Student: What is the target, and where does the binder sit?

Tutor: It is an RmlC-like cupin from saccharomyceta. A 78-residue minibinder lays two helices across a site made mostly of loops, mixing charged and hydrophobic side chains. All structures and outcomes here are computed predictions, with no binding measurements behind them.

Student: The target sequence is: MTTTATTTDSTKMAVAQSSSMPRVQQPLGKPSPYIIPAYEGETITIPGTKSTVRILASAKETEGLMSVFGMDGAVADAPGFHYHNLAHDVFMCTKGHMKVWAGDRCKILGPGDFCYVPPTVVHQPQLLDDGINETVGLVTPGQWVDFFRFVSEKYDGVVADEFDTRDPRDTFGPKFREIKENYDVVFQREFQGAEVSEWSKEDSVLPDEAGKEYYLKANTGPCHLLEGVLSRPFITTKQSKAATGNFAITSIESSNRLNNTVLSKPFVFEKTHQVYHVLDGAIKITVDGSVNLVRAGETAFIPAGTEAAIEFVDRYVRFWAYSSGDGLESLIADAGGKFEGTMVPDQSRDLDTEALKKAAEKYNVKISS

The starting binder is: SILALIIARFFGRLAYLNRMFFYKYDYFMDRLEEARDEGDEEEYERVKERLERLIENYFEQLGKIFEHFFEKLRDYFR

What happens with binder substitutions Y to W at position 16, K to D at position 24 and Q to V at position 61?

Tutor: In the first helix, Y16 touches target A74, D130 and E162, while K24 meets target Y39 and V158 and forms a salt bridge with D72. In the second, Q61 hydrogen-bonds to target D161. This mutant is predicted to diminish binding greatly, and no reliable pose emerges. An acid facing target D72 may be repelled, but no substitution can be singled out.

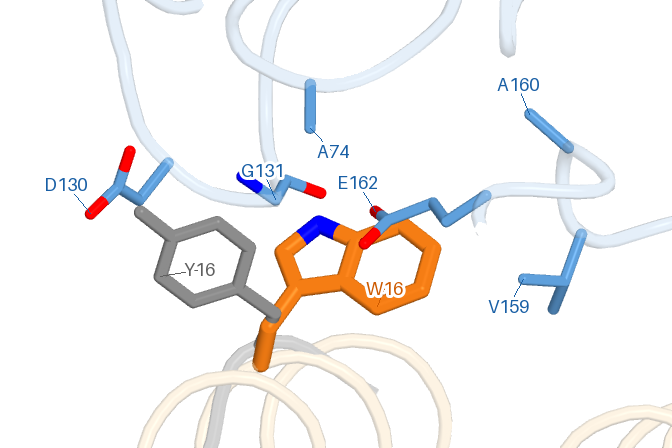
Y to W at position 16, overlaid on the earlier pose near target A74, D130 and E162, with the old side chain gray, the new orange and target residues blue. Only one of the repeated predictions is pictured each time, with dashes for its possible hydrogen bonds; a bond that most other predictions lack is treated as absent in the text.

Student: What about L to E at position 17, K to V at position 24 and L to Q at position 54?

Tutor: L17 grazes target V159, K24 pairs with target D72, and L54, in the second helix, rests against target V158. The predicted effect is negative. The binder's placement is uncertain, but polar groups probably suit those valines poorly, and V24 cannot form a salt bridge.

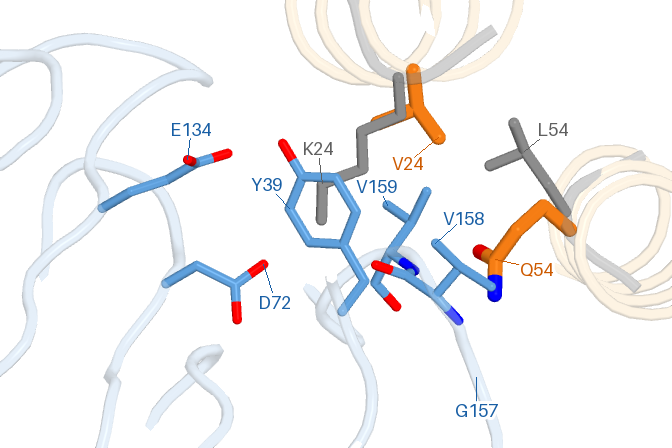
K to V at position 24 and L to Q at position 54, overlaid on the earlier pose near target Y39, D72 and V158.

Student: And R to Y at position 53?

Tutor: R53 holds target D156 through a salt bridge and a backbone hydrogen bond. The substitution is predicted to destabilize the complex. Without a dependable pose, I can only suggest that a neutral ring fits badly beside this acidic loop.

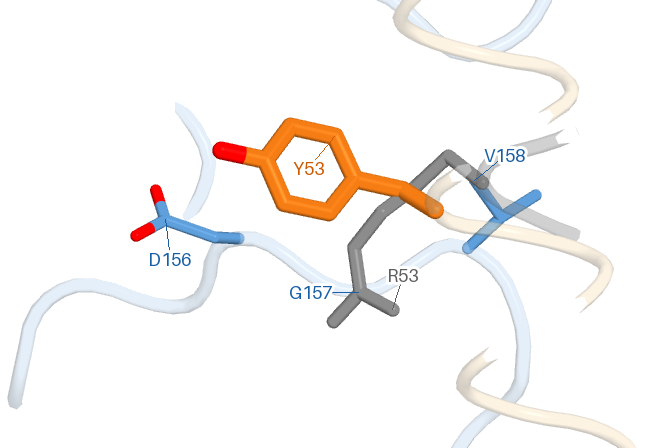
R to Y at position 53, beside target D156, G157 and V158.

Student: How about R to H at position 13 with R to Y at position 19?

Tutor: R13 leans on target F163, and R19 only brushes target D130 and I132. The pair is predicted to be neutral and is not kept. H13 still reaches target F163, perhaps preserving what matters, while Y19 meets target G131 and I132.

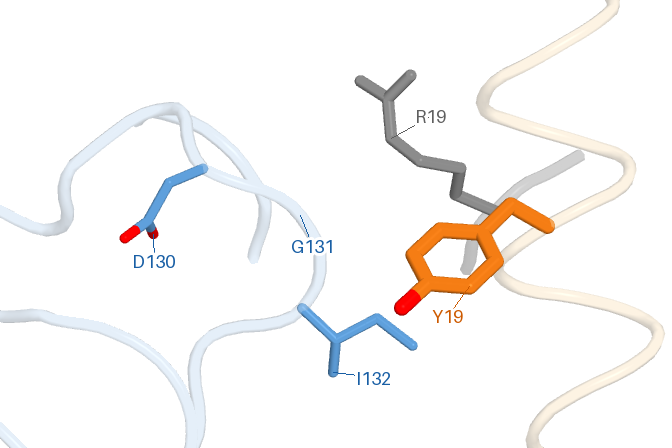
R to Y at position 19, beside target D130, G131 and I132.

Student: What does Y to E at position 23 do?

Tutor: Y23, in the first helix, lies against target K95 and I132. This substitution is predicted to boost binding greatly, and the mutant becomes the current lead. E23 forms a salt bridge with target K95, suggesting that the lysine prefers an opposite charge to a ring. Shifts elsewhere may contribute: binder R13 pairs with target D130, and binder K24 trades target D72 for E134, moving clear of the target's positive R54.

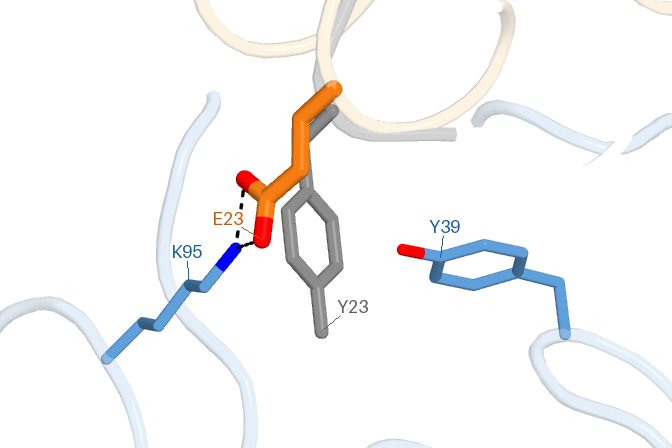
Y to E at position 23, near target Y39 and K95, with the old binder overlaid on the new pose.

Student: What about E to K at position 38 with K to L at position 64?

Tutor: In the current lead, E38 has no steady partner, while K64 pairs with target D161 and touches F163. Predicted binding hardly changes, so the current lead stays. K38 sits near the like-charged target R295, and L64 loses the salt bridge but still touches target F163. That bridge therefore seems dispensable.

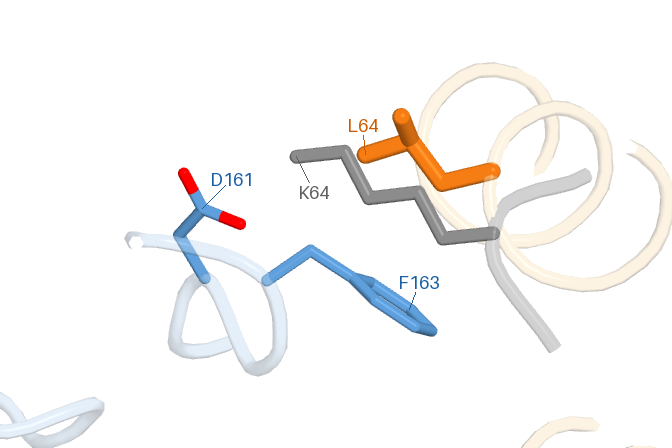
K to L at position 64, beside target D161 and F163.

Student: And E to D at position 38?

Tutor: Again, E38 starts without a lasting contact. The predicted effect is neutral, and glutamate stays. D38 forms a salt bridge with target K12 while binder R13 loses its bridge to target D130, so the changes may cancel.

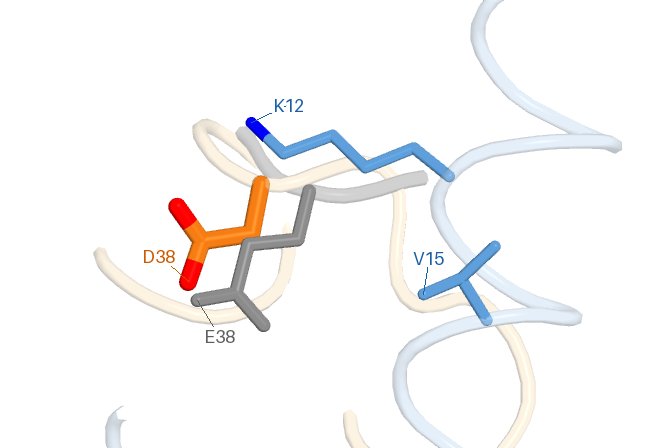
E to D at position 38, beside target K12 and V15.

Student: What comes of F to Y at position 28 with R to K at position 53?

Tutor: F28 contacts target Y39 and V158, while R53 pairs with target D156 and touches G157. This mutant is predicted to stabilize the complex and becomes the current lead. Y28 stays against target Y39, leaves V158 and hydrogen-bonds to E40. K53 keeps the bridge to target D156 and also reaches V158. Either the added hydroxyl or the lysine's fit could be responsible.

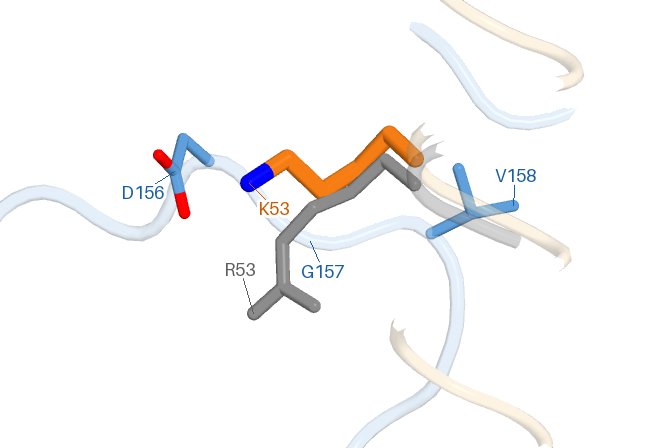
R to K at position 53, beside target D156, G157 and V158.

Student: How about Y to K at position 16, R to I at position 31 and H to L at position 68?

Tutor: Y16 touches target D130 and hydrogen-bonds to the backbone of G131 and I132. R31 meets target P37, and H68 meets target F163. Together the substitutions are predicted to be neutral, and none is kept. K16 pairs with target E162, I31 lies against target R295, and L68 scarcely reaches target F163. The new salt bridge may offset the lost hydrogen bonds.

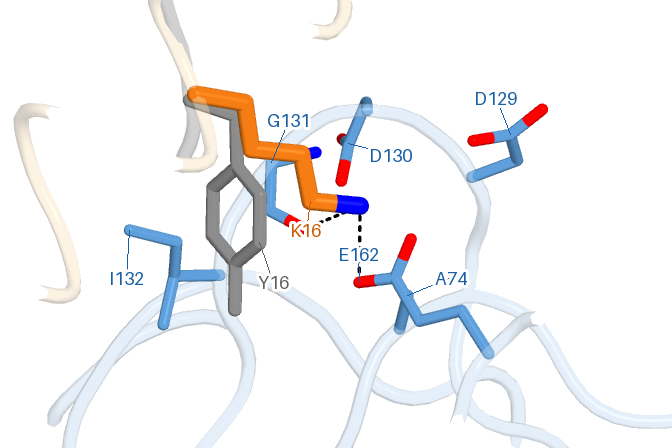
Y to K at position 16, near target D130, G131, I132 and E162.

Student: And E to Y at position 34, Q to D at position 61 and I to Q at position 65?

Tutor: E34 forms a salt bridge with target R295, Q61 hydrogen-bonds to target D161 and the E162 backbone, and I65 touches target F163. The mutant is predicted to be deleterious and is dropped. Y34 lies against target L293 and R295, D61 bonds to the backbone of target V158 and V159, and Q65 still meets target F163. Plausible costs are the lost charge pair, an acid near an acidic loop and a polar group against a hydrophobic ring.

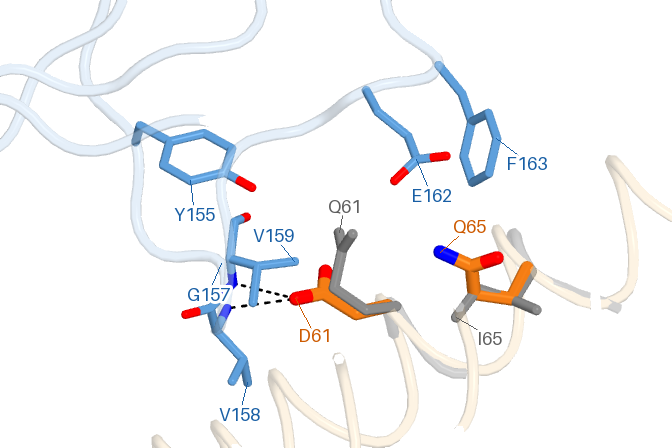
Q to D at position 61 and I to Q at position 65, near target V158, V159 and F163, with the old binder overlaid on the new pose.

Student: What does R to S at position 13 do?

Tutor: R13 now pairs with target E162 and rests on F163. Serine is predicted to diminish binding, so arginine stays. S13 only skims target E162 and misses F163. Since histidine is tolerated in an earlier mutant, reaching that ring may matter more than charge.

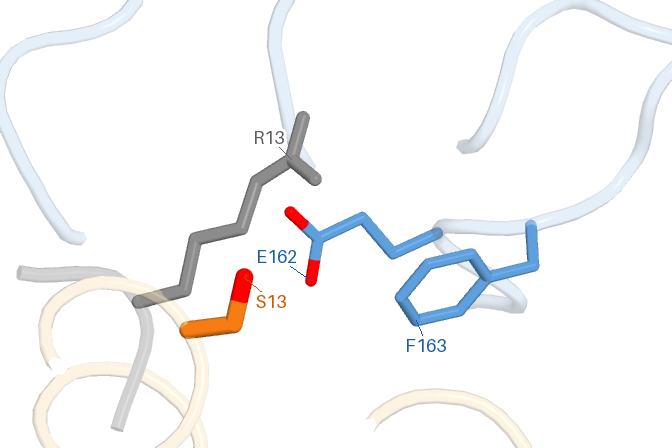
R to S at position 13, beside target E162 and F163.

Student: And R to K at position 9?

Tutor: R9, early in the first helix, has no consistent target contact. The substitution is predicted to leave binding about the same and is not adopted. K9 gains a salt bridge with target D130, so the contacts alone do not explain the result.

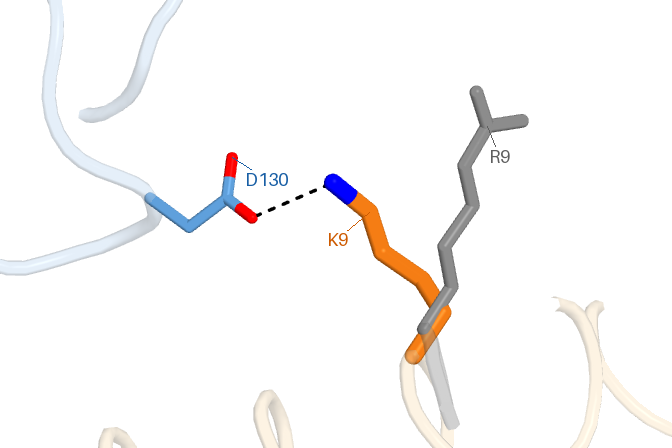
R to K at position 9, beside target D130.

Student: What about K to R at position 53, N to A at position 57 and H to N at position 68?

Tutor: K53 pairs with target D156 and touches G157 and V158. N57 contacts target G157 and hydrogen-bonds to the backbone of V158 and V159, while H68 rests on target F163. This mutant is predicted to be beneficial and becomes the current lead. R53 only grazes target Q25 and D156, A57 sits against target G157, and N68 still meets target F163. Meanwhile binder Y16, L17 and R19 gain contacts with target V159, V158 and I132, respectively. Perhaps the small alanine lets the helices settle against these hydrophobic residues, though its effect is not isolated.

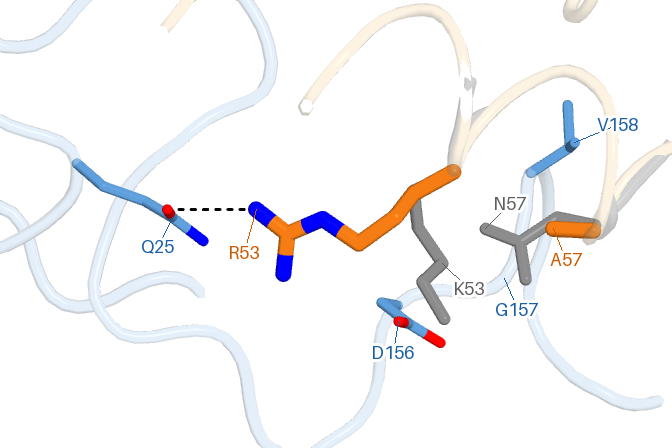
N to A at position 57 and K to R at position 53, near target Q25, D156 and G157, with the old binder overlaid on the new pose.

Student: Which design is best overall?

Tutor: That one, which is predicted to bind far better than the start, with a confidently modelled interface. It carries E23, Y28, A57 and N68, with position 53 back to arginine.

Its sequence is: SILALIIARFFGRLAYLNRMFFEKYDYYMDRLEEARDEGDEEEYERVKERLERLIEAYFEQLGKIFENFFEKLRDYFR

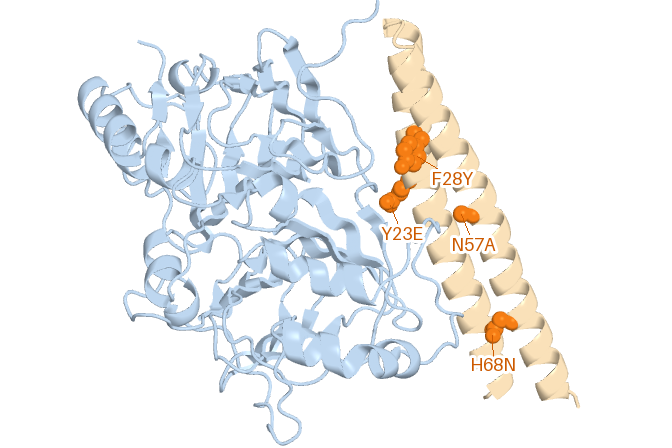
The whole final complex, with the target pale blue, the binder pale orange and side chains that differ from the start as orange spheres.

Student: So what does this target want from a binder?

Tutor: Most clearly, the predictions favor an acid at position 23, facing target K95. The favored design also covers target I132, V158 and V159 with hydrophobic binder residues Y16, L17, M20 and L54. It surrounds target F163 with binder positions 13, 64, 65 and 68, where position 13 seems to need a sizeable side chain. Binder Y27 lies along target P37 to Y39, and salt bridges join binder E34 to target R295 and binder R46 and R50 to target E40.

With support only from combined substitutions, the predictions also favor tyrosine at position 28 and a small residue at 57. They argue for keeping lysine at 24 and arginine or lysine at 53, and for avoiding serine at 13 and tyrosine at 53. More tentatively, they disfavor polar replacements at 17, 54 and 65, and valine or aspartate at 61. Extra salt bridges from positions 9 and 38 bring no predicted gain.